# Substitutions in an antibody Fv directed at an acyl carrier protein

The target was an acyl carrier protein from Micromonosporaceae.

Target sequence: MTLDDELYDDVTTLLANHCAVDPARVGPTTQLFDELGLDSLDLIGMAQALQSKYSVALDNEGIAEIRTVGDVVAFVRRRMSDRVAGAGAGESTVLER

Starting Fv, numbered sequentially along each chain: VH: EVQLVESGPGLVQPSQSLSITCTVSGFSLEEGSIHWVRQSPGKGLEWLGVIFVTGRIKYNAAFISRLSITKDNSKSQVFFKMNSLQPNDTAVYYCDRSDDDILGMDYWGQGTLVTVSA VL: DVLMTQSPLSLPVSLGDQASISCRSSQTVVSAYGNIYLEWYLQKPGQSPKLLIYKGSNRFYGVPDRFSGSGSGTDFTLKISRVEAEDLGVYYCFQSFHSPYTFGGGTKLEIK

Here is the predicted structure of the unmutated complex.
């Protein structure tokens, strides 16, 4: 199982358990608003859950560009890659001074 | 500890309504969704519907015309109402929890037997 | 509706035997990315059903490793490597992929 498969599973689970969406309706090009009937509060709630689970920051401008289920997966995957790249580069705590 | 307890009428006359209360403890209705399932000799286990943490509801289409699920988060209670009962609605009715981290109905109530007179 | 067909309906065993229970769905319960929306439950006599396996193959907390789930697409199997007395009861598969969510008809595991 790849990282994308795991992310897709988690997004599908959030849609199913919090937004009343059948898993069978979920594909990578599925429109969150037009097809699944989500509103912006649903998307914000999903983003908060994904931030907590994957320990990533999902910025408001990135969230605003999300339209499809695949967009959510790609956004989280990118933020996870940014976190790992920072850690792999010897990330240190930087105090604002 | 997580517990769910169904409280229902036991005996119901044909064409009457059934009301069951599911009282939960050990978790918040803002943290877990509640499914309703019944079990009968003729039909086995049947999924009837779910009320999600958000208050959104999904009904089994076969029951949607006569079934209503609601909840009161502050009382830790979920309410099940089914209209127009017939003898083949005789079953044990369960409420059960769905966990966000584990796809599945991980905690079940003990069930309440509802008998509809023939 | 997705029809879940279990076989056998009754499975008589001796303690210590391996047991194998089949569940077949009339439509796939697996997503395009391979995520499996198939669960197994055990109902012991006089008890409510209890979750054994979720996502096709994951054991729920506290379930012994003699239980294993496998399969994909429409064809799923629950195996018990060495049956113990506490394993006796009725096993149900369940799909949560396509509403209405549906159970199999059950397989009764019982002593020969």
């Amino acid at each position: 199982m790849t990282l994308d498969d795991e992310l897709y599973d988690d997004v599908t689970t959030l849609l199913a358990n919090h937004c009343a969406v059948d898993p069978a309706r979920v594909g990578p090009t599925t429109q969150l608003f037009d097809e699944l009937g989500l509103d912006s509060l649903d998307l914000i709630g999903m983003a908060q859950a994904l931030q907590s689970k994957y320990s990533v920051a999902l910025d408001n401008e990135g969230i605003a560009e999300i339209r499809t289920v695949g967009d959510v997966v790609a956004f989280v995957r990118r933020r996870m890659s940014d976190r790992v790249a920072g850690a792999g580069a010897g990330e240190s705590t930087v105090l604002e001074r | 500890e997580v517990q769910l307890v169904e409280s229902g009428p036991g005996l119901v006359q044909p064409s009457q309504s059934l009301s069951i209360t599911c009282t939960v403890s050990g978790f918040s209705l803002e943290e877990g969704s509640i499914h309703w399932v019944r079990q009968s000799p003729g039909k086995g286990l049947e999924w009837l519907g779910v009320i999600f943490v958000t208050g959104r509801i999904k009904y089994n289409a076969a029951f949607i015309s006569r079934l209503s699920i609601t909840k009161d988060n502050s009382k830790s209670q979920v309410f099940f109402k089914m209209n127009s009962l017939q003898p083949n609605d005789t079953a044990v009715y369960y409420c059960d929890r769905s966990d966000d981290d584990i796809l599945g109905m991980d905690y079940w109530g003990q069930g309440t037997l509802v008998t509809v007179s023939a | 509706d997705v029809l879940m067909t279990q076989s056998p309906l009754s499975l008589p065993v001796s303690l210590g035997d391996q047991a194998s229970i089949s569940c077949r769905s009339s439509q796939t319960v697996v997503s395009a990315y391979g995520n499996i929306y198939l669960e197994w439950y055990l109902q012991k006599p006089g008890q409510s059903p209890k979750l054994l396996i979720y996502k096709g193959s994951n054991r729920f907390y506290g379930v012994p490793d003699r239980f294993s789930g496998s399969g994909s697409g429409t064809d799923f199997t629950l195996k018990i490597s060495r049956v113990e007395a506490e394993d006796l009861g009725v096993y149900y598969c369940f799909q949560s992929f396509h509403s209405p969510y549906t159970f199999g008809g059950g397989t009764k595991l019982e002593i020969k």

All structures and binding effects described here, however plausible, were computed and not measured.

## Trial 1: light F97I

Light F97I, in CDR-L3, came out behind the starting design, the initial reference, in the prediction. F97 had packed against target P23 and A24 and formed a backbone hydrogen bond with A24. The variant could not be placed confidently on the target, suggesting that a branched aliphatic group was a poor replacement for the flat ring.

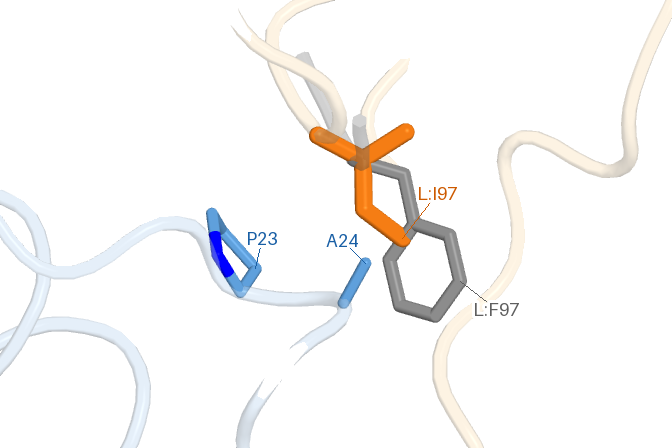
Light F97I near target P23 and A24, with the old side chain gray, the new one orange and target residues blue. Throughout, dashed lines are the polar contacts of just the one model drawn; only those that persist from model to model count as bonds in the text.

## Trial 2: heavy D100V

The calculation strongly disfavored heavy D100V in CDR-H3. D100 had rested against target H18 and hydrogen-bonded to it, whereas the variant had no reliable pose. Valine's side chain cannot form hydrogen bonds, so it probably removed an important polar anchor.

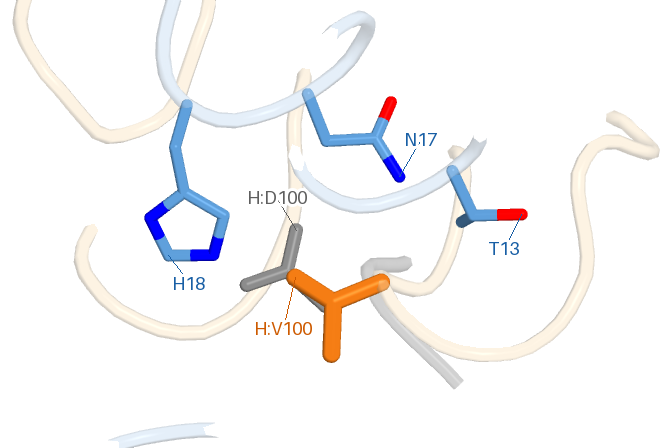
Heavy D100V with target T13, N17 and H18.

## Trial 3: light H98Q

Light H98Q, in CDR-L3, was predicted to be advantageous and became the reference. Histidine and glutamine both packed against target A24, so the contacts did not explain the gain.

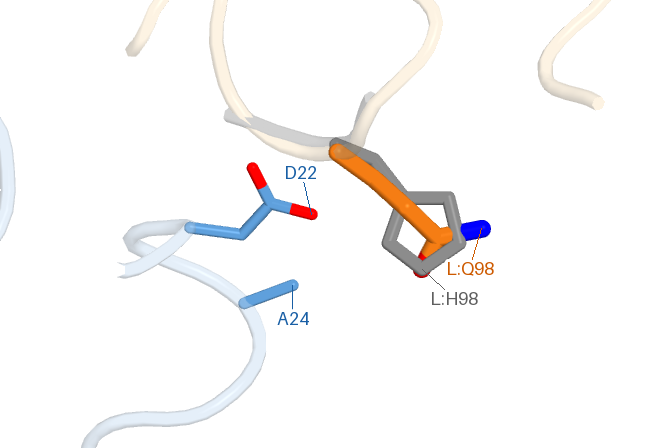
Light H98Q beside target D22 and A24.

## Trial 4: light Y37L

Light Y37L, in CDR-L1, fell behind the reference in the prediction. Leucine kept tyrosine's contact with target P23, leaving no obvious missing interaction. The loss of the ring or its hydroxyl may have mattered.

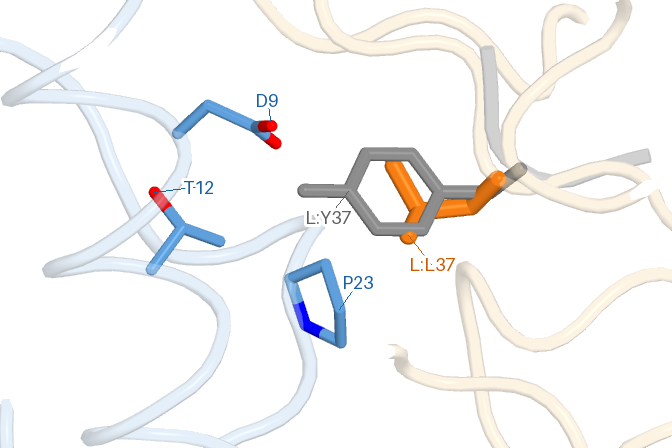
Light Y37L with target D9, T12 and P23.

## Trial 5: heavy V53D and light Y33L

Together, heavy V53D in CDR-H2 and light Y33L in CDR-L1 were predicted to be very damaging. D53 retained valine's packing against target H18 and added a hydrogen bond to it. Y33 had spanned target Y8 and the loop residues G27 and P28, but leucine reached only Y8. Either the reduced coverage or the cost of stripping water from a new carboxylate could have been responsible.

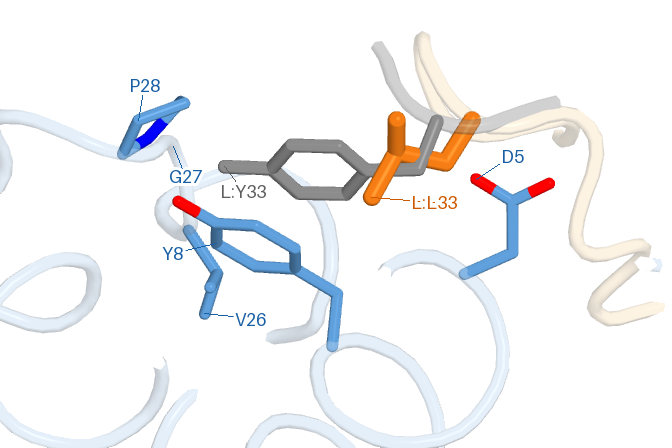
Light Y33L with target D5, Y8, V26, G27 and P28.

## Trial 6: heavy R56Q/light V30L

Heavy R56Q in CDR-H2, combined with light V30L in CDR-L1, came out far behind in the prediction. R56 had lain against target C19 and A20 and formed a salt bridge with D42. Neutral glutamine lost that bridge and only grazed H18, C19 and A20. Neither residue at light 30 made lasting target contact, so the heavy substitution was the likelier cause, though it was not tested alone.

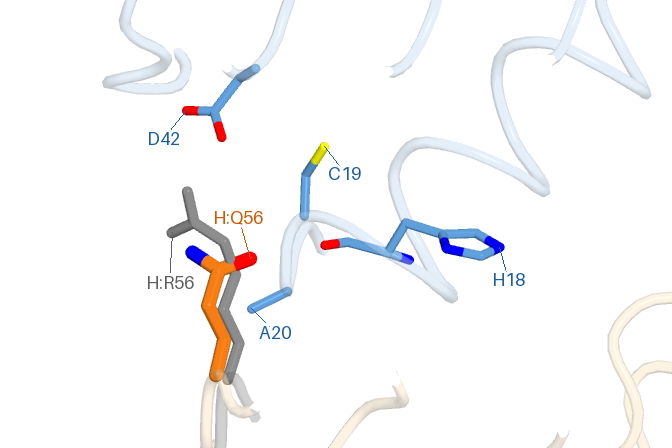
Heavy R56Q with target H18, C19, A20 and D42.

## Trial 7: heavy F52Y/K58R

Heavy F52Y/K58R, both in CDR-H2, was predicted to be tolerated, with about equal performance, and the reference stayed unchanged. Y52 covered target A16, N17 and A20 as phenylalanine had. R58 preserved lysine's salt bridge with D22 and hydrogen bond to the A20 backbone, although it lost the packing on A20 and approached the similarly charged target R25. Conserving the ring and the charge apparently conserved most of the recognition.

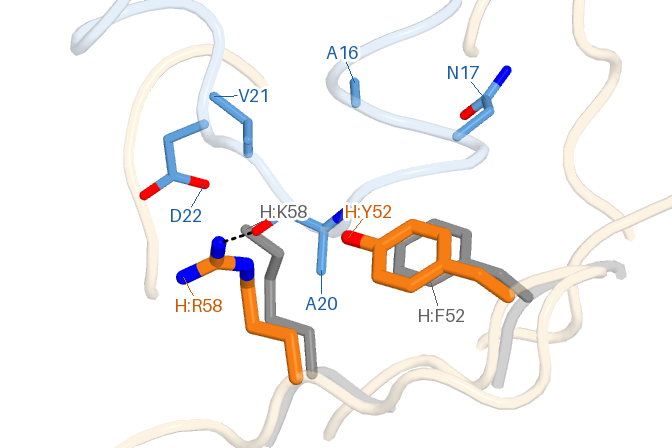
Heavy F52Y/K58R with target A16, N17, A20, V21 and D22.

## Trial 8: light K55L/F97R

The calculation heavily disfavored light K55L/F97R, in CDR-L2 and CDR-L3 respectively, and found no dependable pose. Leucine could not reproduce the salt bridge from K55 to target D9. Arginine put a charge where F97 had met the nonpolar P23 and A24. Either could have unsettled the complex.

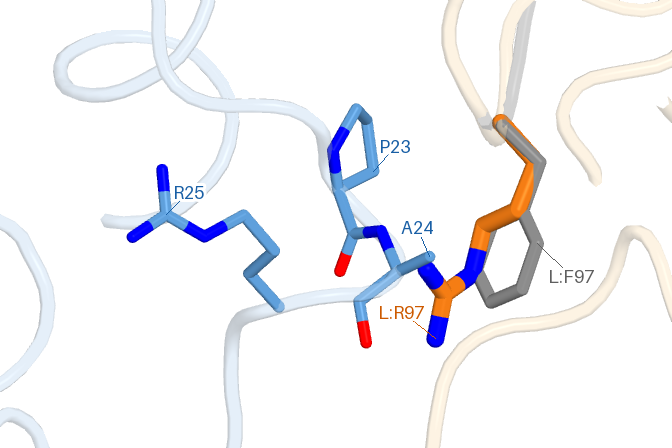
Light F97R, laid onto the earlier design's pose, with target P23, A24 and R25.

## Trial 9: heavy R56K/D99T

Heavy R56K/D99T came out ahead in the prediction and was carried forward as the reference, alongside light H98Q. K56 maintained the packing on target C19 and A20 and the salt bridge with D42 that glutamine had lost, consistent with a need for positive charge there. In CDR-H3, D99 had made no steady target contact, and threonine only brushed N17. Removing a negative charge near an acidic target may have helped, but neither substitution could be credited separately.

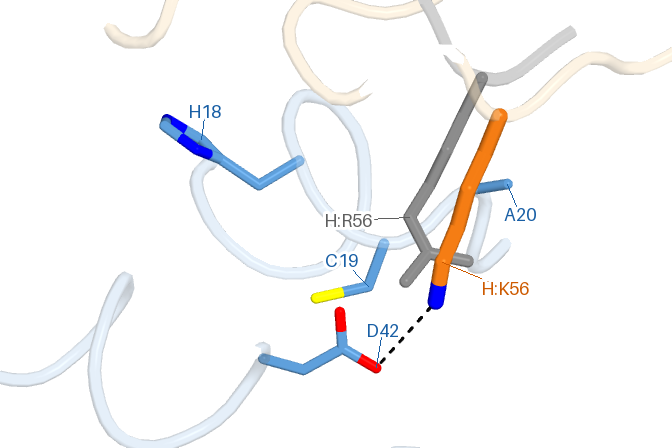
Heavy R56K with target H18, C19, A20 and D42.

## Trial 10: light Y37N/Q98V

Light Y37N/Q98V was disfavored by the calculation. N37 still met target P23, but with a much smaller side chain than tyrosine. V98 made only glancing contact with D22 and A24, where glutamine had packed on A24. Elsewhere, heavy D101 gained a salt bridge with target K53 and light K55 packed on D9, apparently without making up the difference.

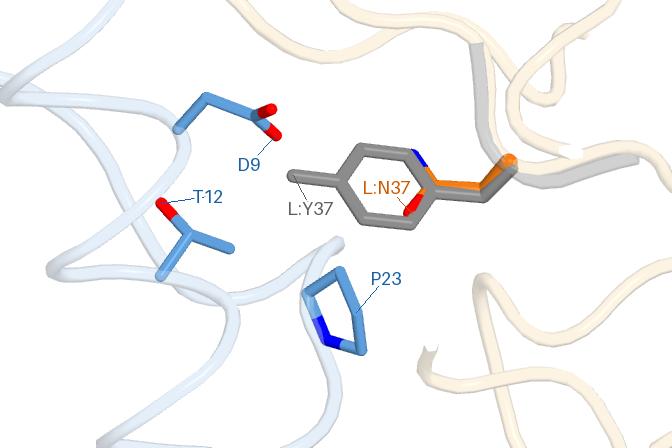
Light Y37N with target D9, T12 and P23.

## Trial 11: heavy S33G/D100G

Heavy S33G/D100G was predicted to be damaging. In CDR-H1, glycine gave up the faint contact between S33 and target N17. D100 had packed on L14 and H18 and hydrogen-bonded to N17 and H18, while G100 offered only a backbone hydrogen bond to N17. Heavy D101 gained a salt bridge with target K53 but also neared the negative D10. As with valine, losing the carboxylate at heavy 100 was a plausible cause.

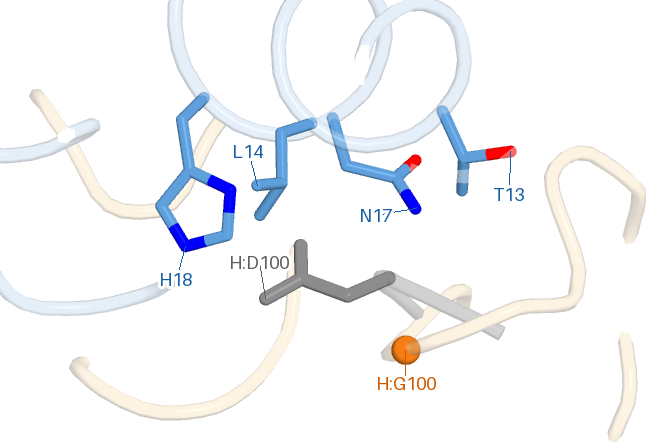
Heavy D100G with target T13, L14, N17 and H18.

## Trial 12: heavy F52R/V53Y

The prediction placed heavy F52R/V53Y behind the reference. R52 packed on target N17 and A20, as phenylalanine had, and hydrogen-bonded to N17 and the A16 backbone. Y53 extended valine's contact with H18 to N17. However, heavy D100 lost its hydrogen bond to H18, suggesting that the bulky pair disturbed an existing interaction while adding new ones.

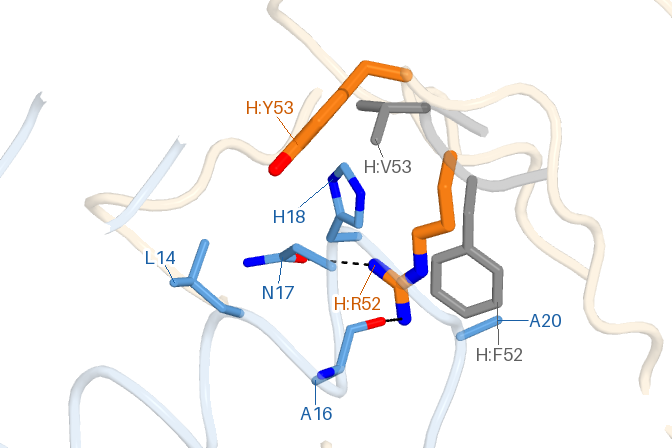
Heavy F52R/V53Y with target L14, A16, N17, H18 and A20.

## Trial 13: heavy K58F/light F97V

Heavy K58F with light F97V was predicted to be severely damaging, and its position on the target was uncertain. Phenylalanine could supply neither lysine's salt bridge with target D22 nor its hydrogen bond to the A20 backbone. Valine removed the ring that had covered P23 and A24. Since every variant lacking light F97 had an uncertain pose, the cost of K58F itself remained unknown.

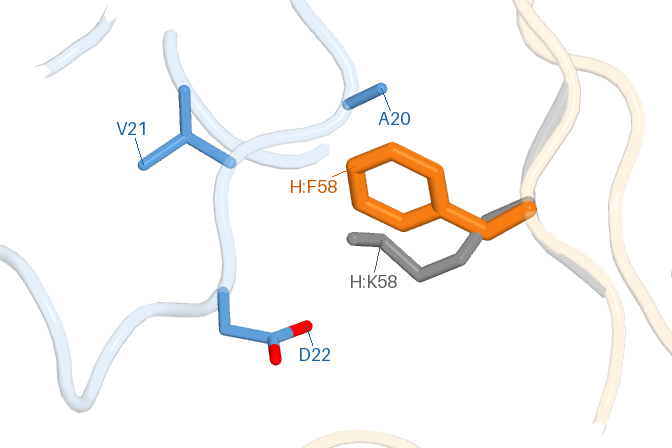
Heavy K58F, laid onto the earlier design's pose, with target A20, V21 and D22.

## Trial 14: heavy F52T/light Y101R

The calculation favored heavy F52T with light Y101R, and both entered the reference. Threonine traded the ring's contact with target A16 for one with H18, kept N17 and A20, and hydrogen-bonded to the H18 backbone. Neighboring heavy V53 gained packing and a backbone-to-backbone hydrogen bond with N17, while heavy L103 exchanged contact with T13 for P23.

In CDR-L3, R101 gave up tyrosine's packing and hydrogen bond with target D22 and scarcely reached A16. The small polar residue at heavy 52 may have let CDR-H2 settle closer to the helix, although the two substitutions were not separated.

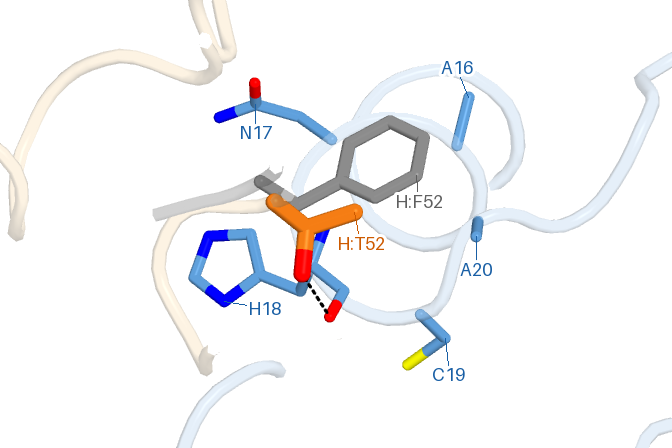
Heavy F52T with target A16, N17, H18, C19 and A20.

## Trial 15: heavy D101P/light Y37L

Heavy D101P in CDR-H3, paired with light Y37L, came out behind in the prediction. D101 had only skimmed target T13 and K53, and proline skimmed T13 alone. In this reference Y37 hydrogen-bonded to D9 and packed on T12 and P23, of which leucine kept only P23.

Heavy D100 and L103 gained contact with target T13, and the heavy I102 backbone bonded to N17, but heavy S33 and V53 lost their hydrogen bonds to N17. Proline may have reshaped the loop, though Y37L had already been unfavorable alone.

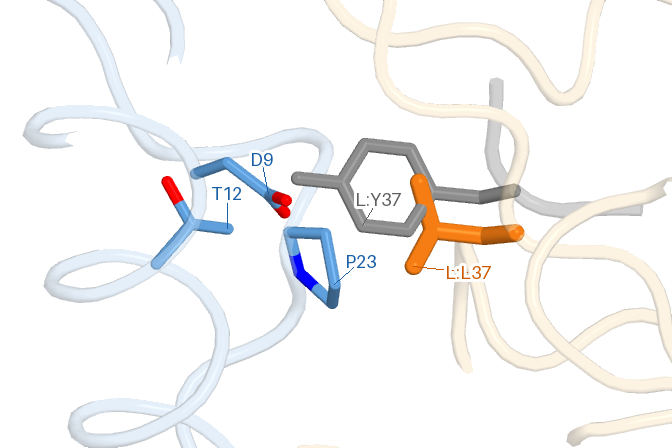
Light Y37L with target D9, T12 and P23.

## Trial 16: heavy T52I/light Y37F

Heavy T52I with light Y37F was disfavored by the calculation. Each removed a hydroxyl while preserving packing. I52 touched target N17, H18, A20 and now C19, but lost the hydrogen bond to the H18 backbone. F37 stayed on T12 and P23 but lost the bond to D9. Heavy V53 also lost its hold on N17, and light N35 its bond to the D5 backbone, while heavy L103 regained T13. Added nonpolar contact apparently could not replace the hydrogen bonds.

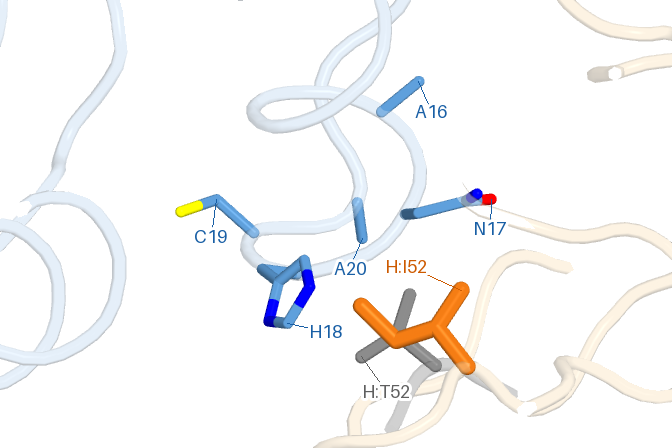
Heavy T52I with target A16, N17, H18, C19 and A20.

## The resulting design

The best design, from trial 14, carried heavy F52T/R56K/D99T and light H98Q/Y101R. It came out far ahead of the start in the prediction, with a confidently modelled interface.

Final Fv: VH: EVQLVESGPGLVQPSQSLSITCTVSGFSLEEGSIHWVRQSPGKGLEWLGVITVTGKIKYNAAFISRLSITKDNSKSQVFFKMNSLQPNDTAVYYCDRSTDDILGMDYWGQGTLVTVSA VL: DVLMTQSPLSLPVSLGDQASISCRSSQTVVSAYGNIYLEWYLQKPGQSPKLLIYKGSNRFYGVPDRFSGSGSGTDFTLKISRVEAEDLGVYYCFQSFQSPRTFGGGTKLEIK

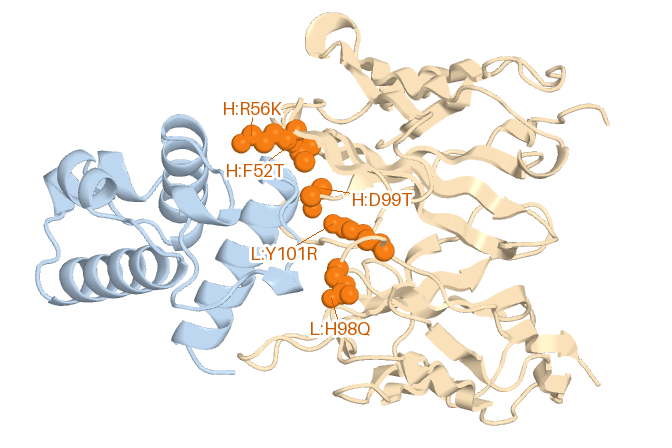
The whole final complex, with the target pale blue, the binder pale orange and side chains that differ from the start as orange spheres.

## What the predictions favor

At the target's helical N17 and H18, the predictions favor compact hydrogen-bonding side chains: heavy D100 and T52, supported by heavy S33, T54 and the V53 backbone. They favor positive charges facing the target's aspartates, with heavy K56 at D42, heavy K58 (or arginine) at D22 and light K55 at D9, although these positions were changed only in pairs.

On the light chain, they favor aromatic coverage: F97 on target P23 and A24, Y33 on Y8 and P28, and Y37 on T12 and P23 with its hydroxyl toward D9. Glutamine is preferred to histidine at light 98, beside D22 and A24.

The changes to avoid, on this computed evidence, are replacing those light-chain rings, neutralizing the salt bridges, removing the carboxylate at heavy 100, and adding bulk at heavy 52 and 53 at the expense of hydrogen bonds to N17 and H18.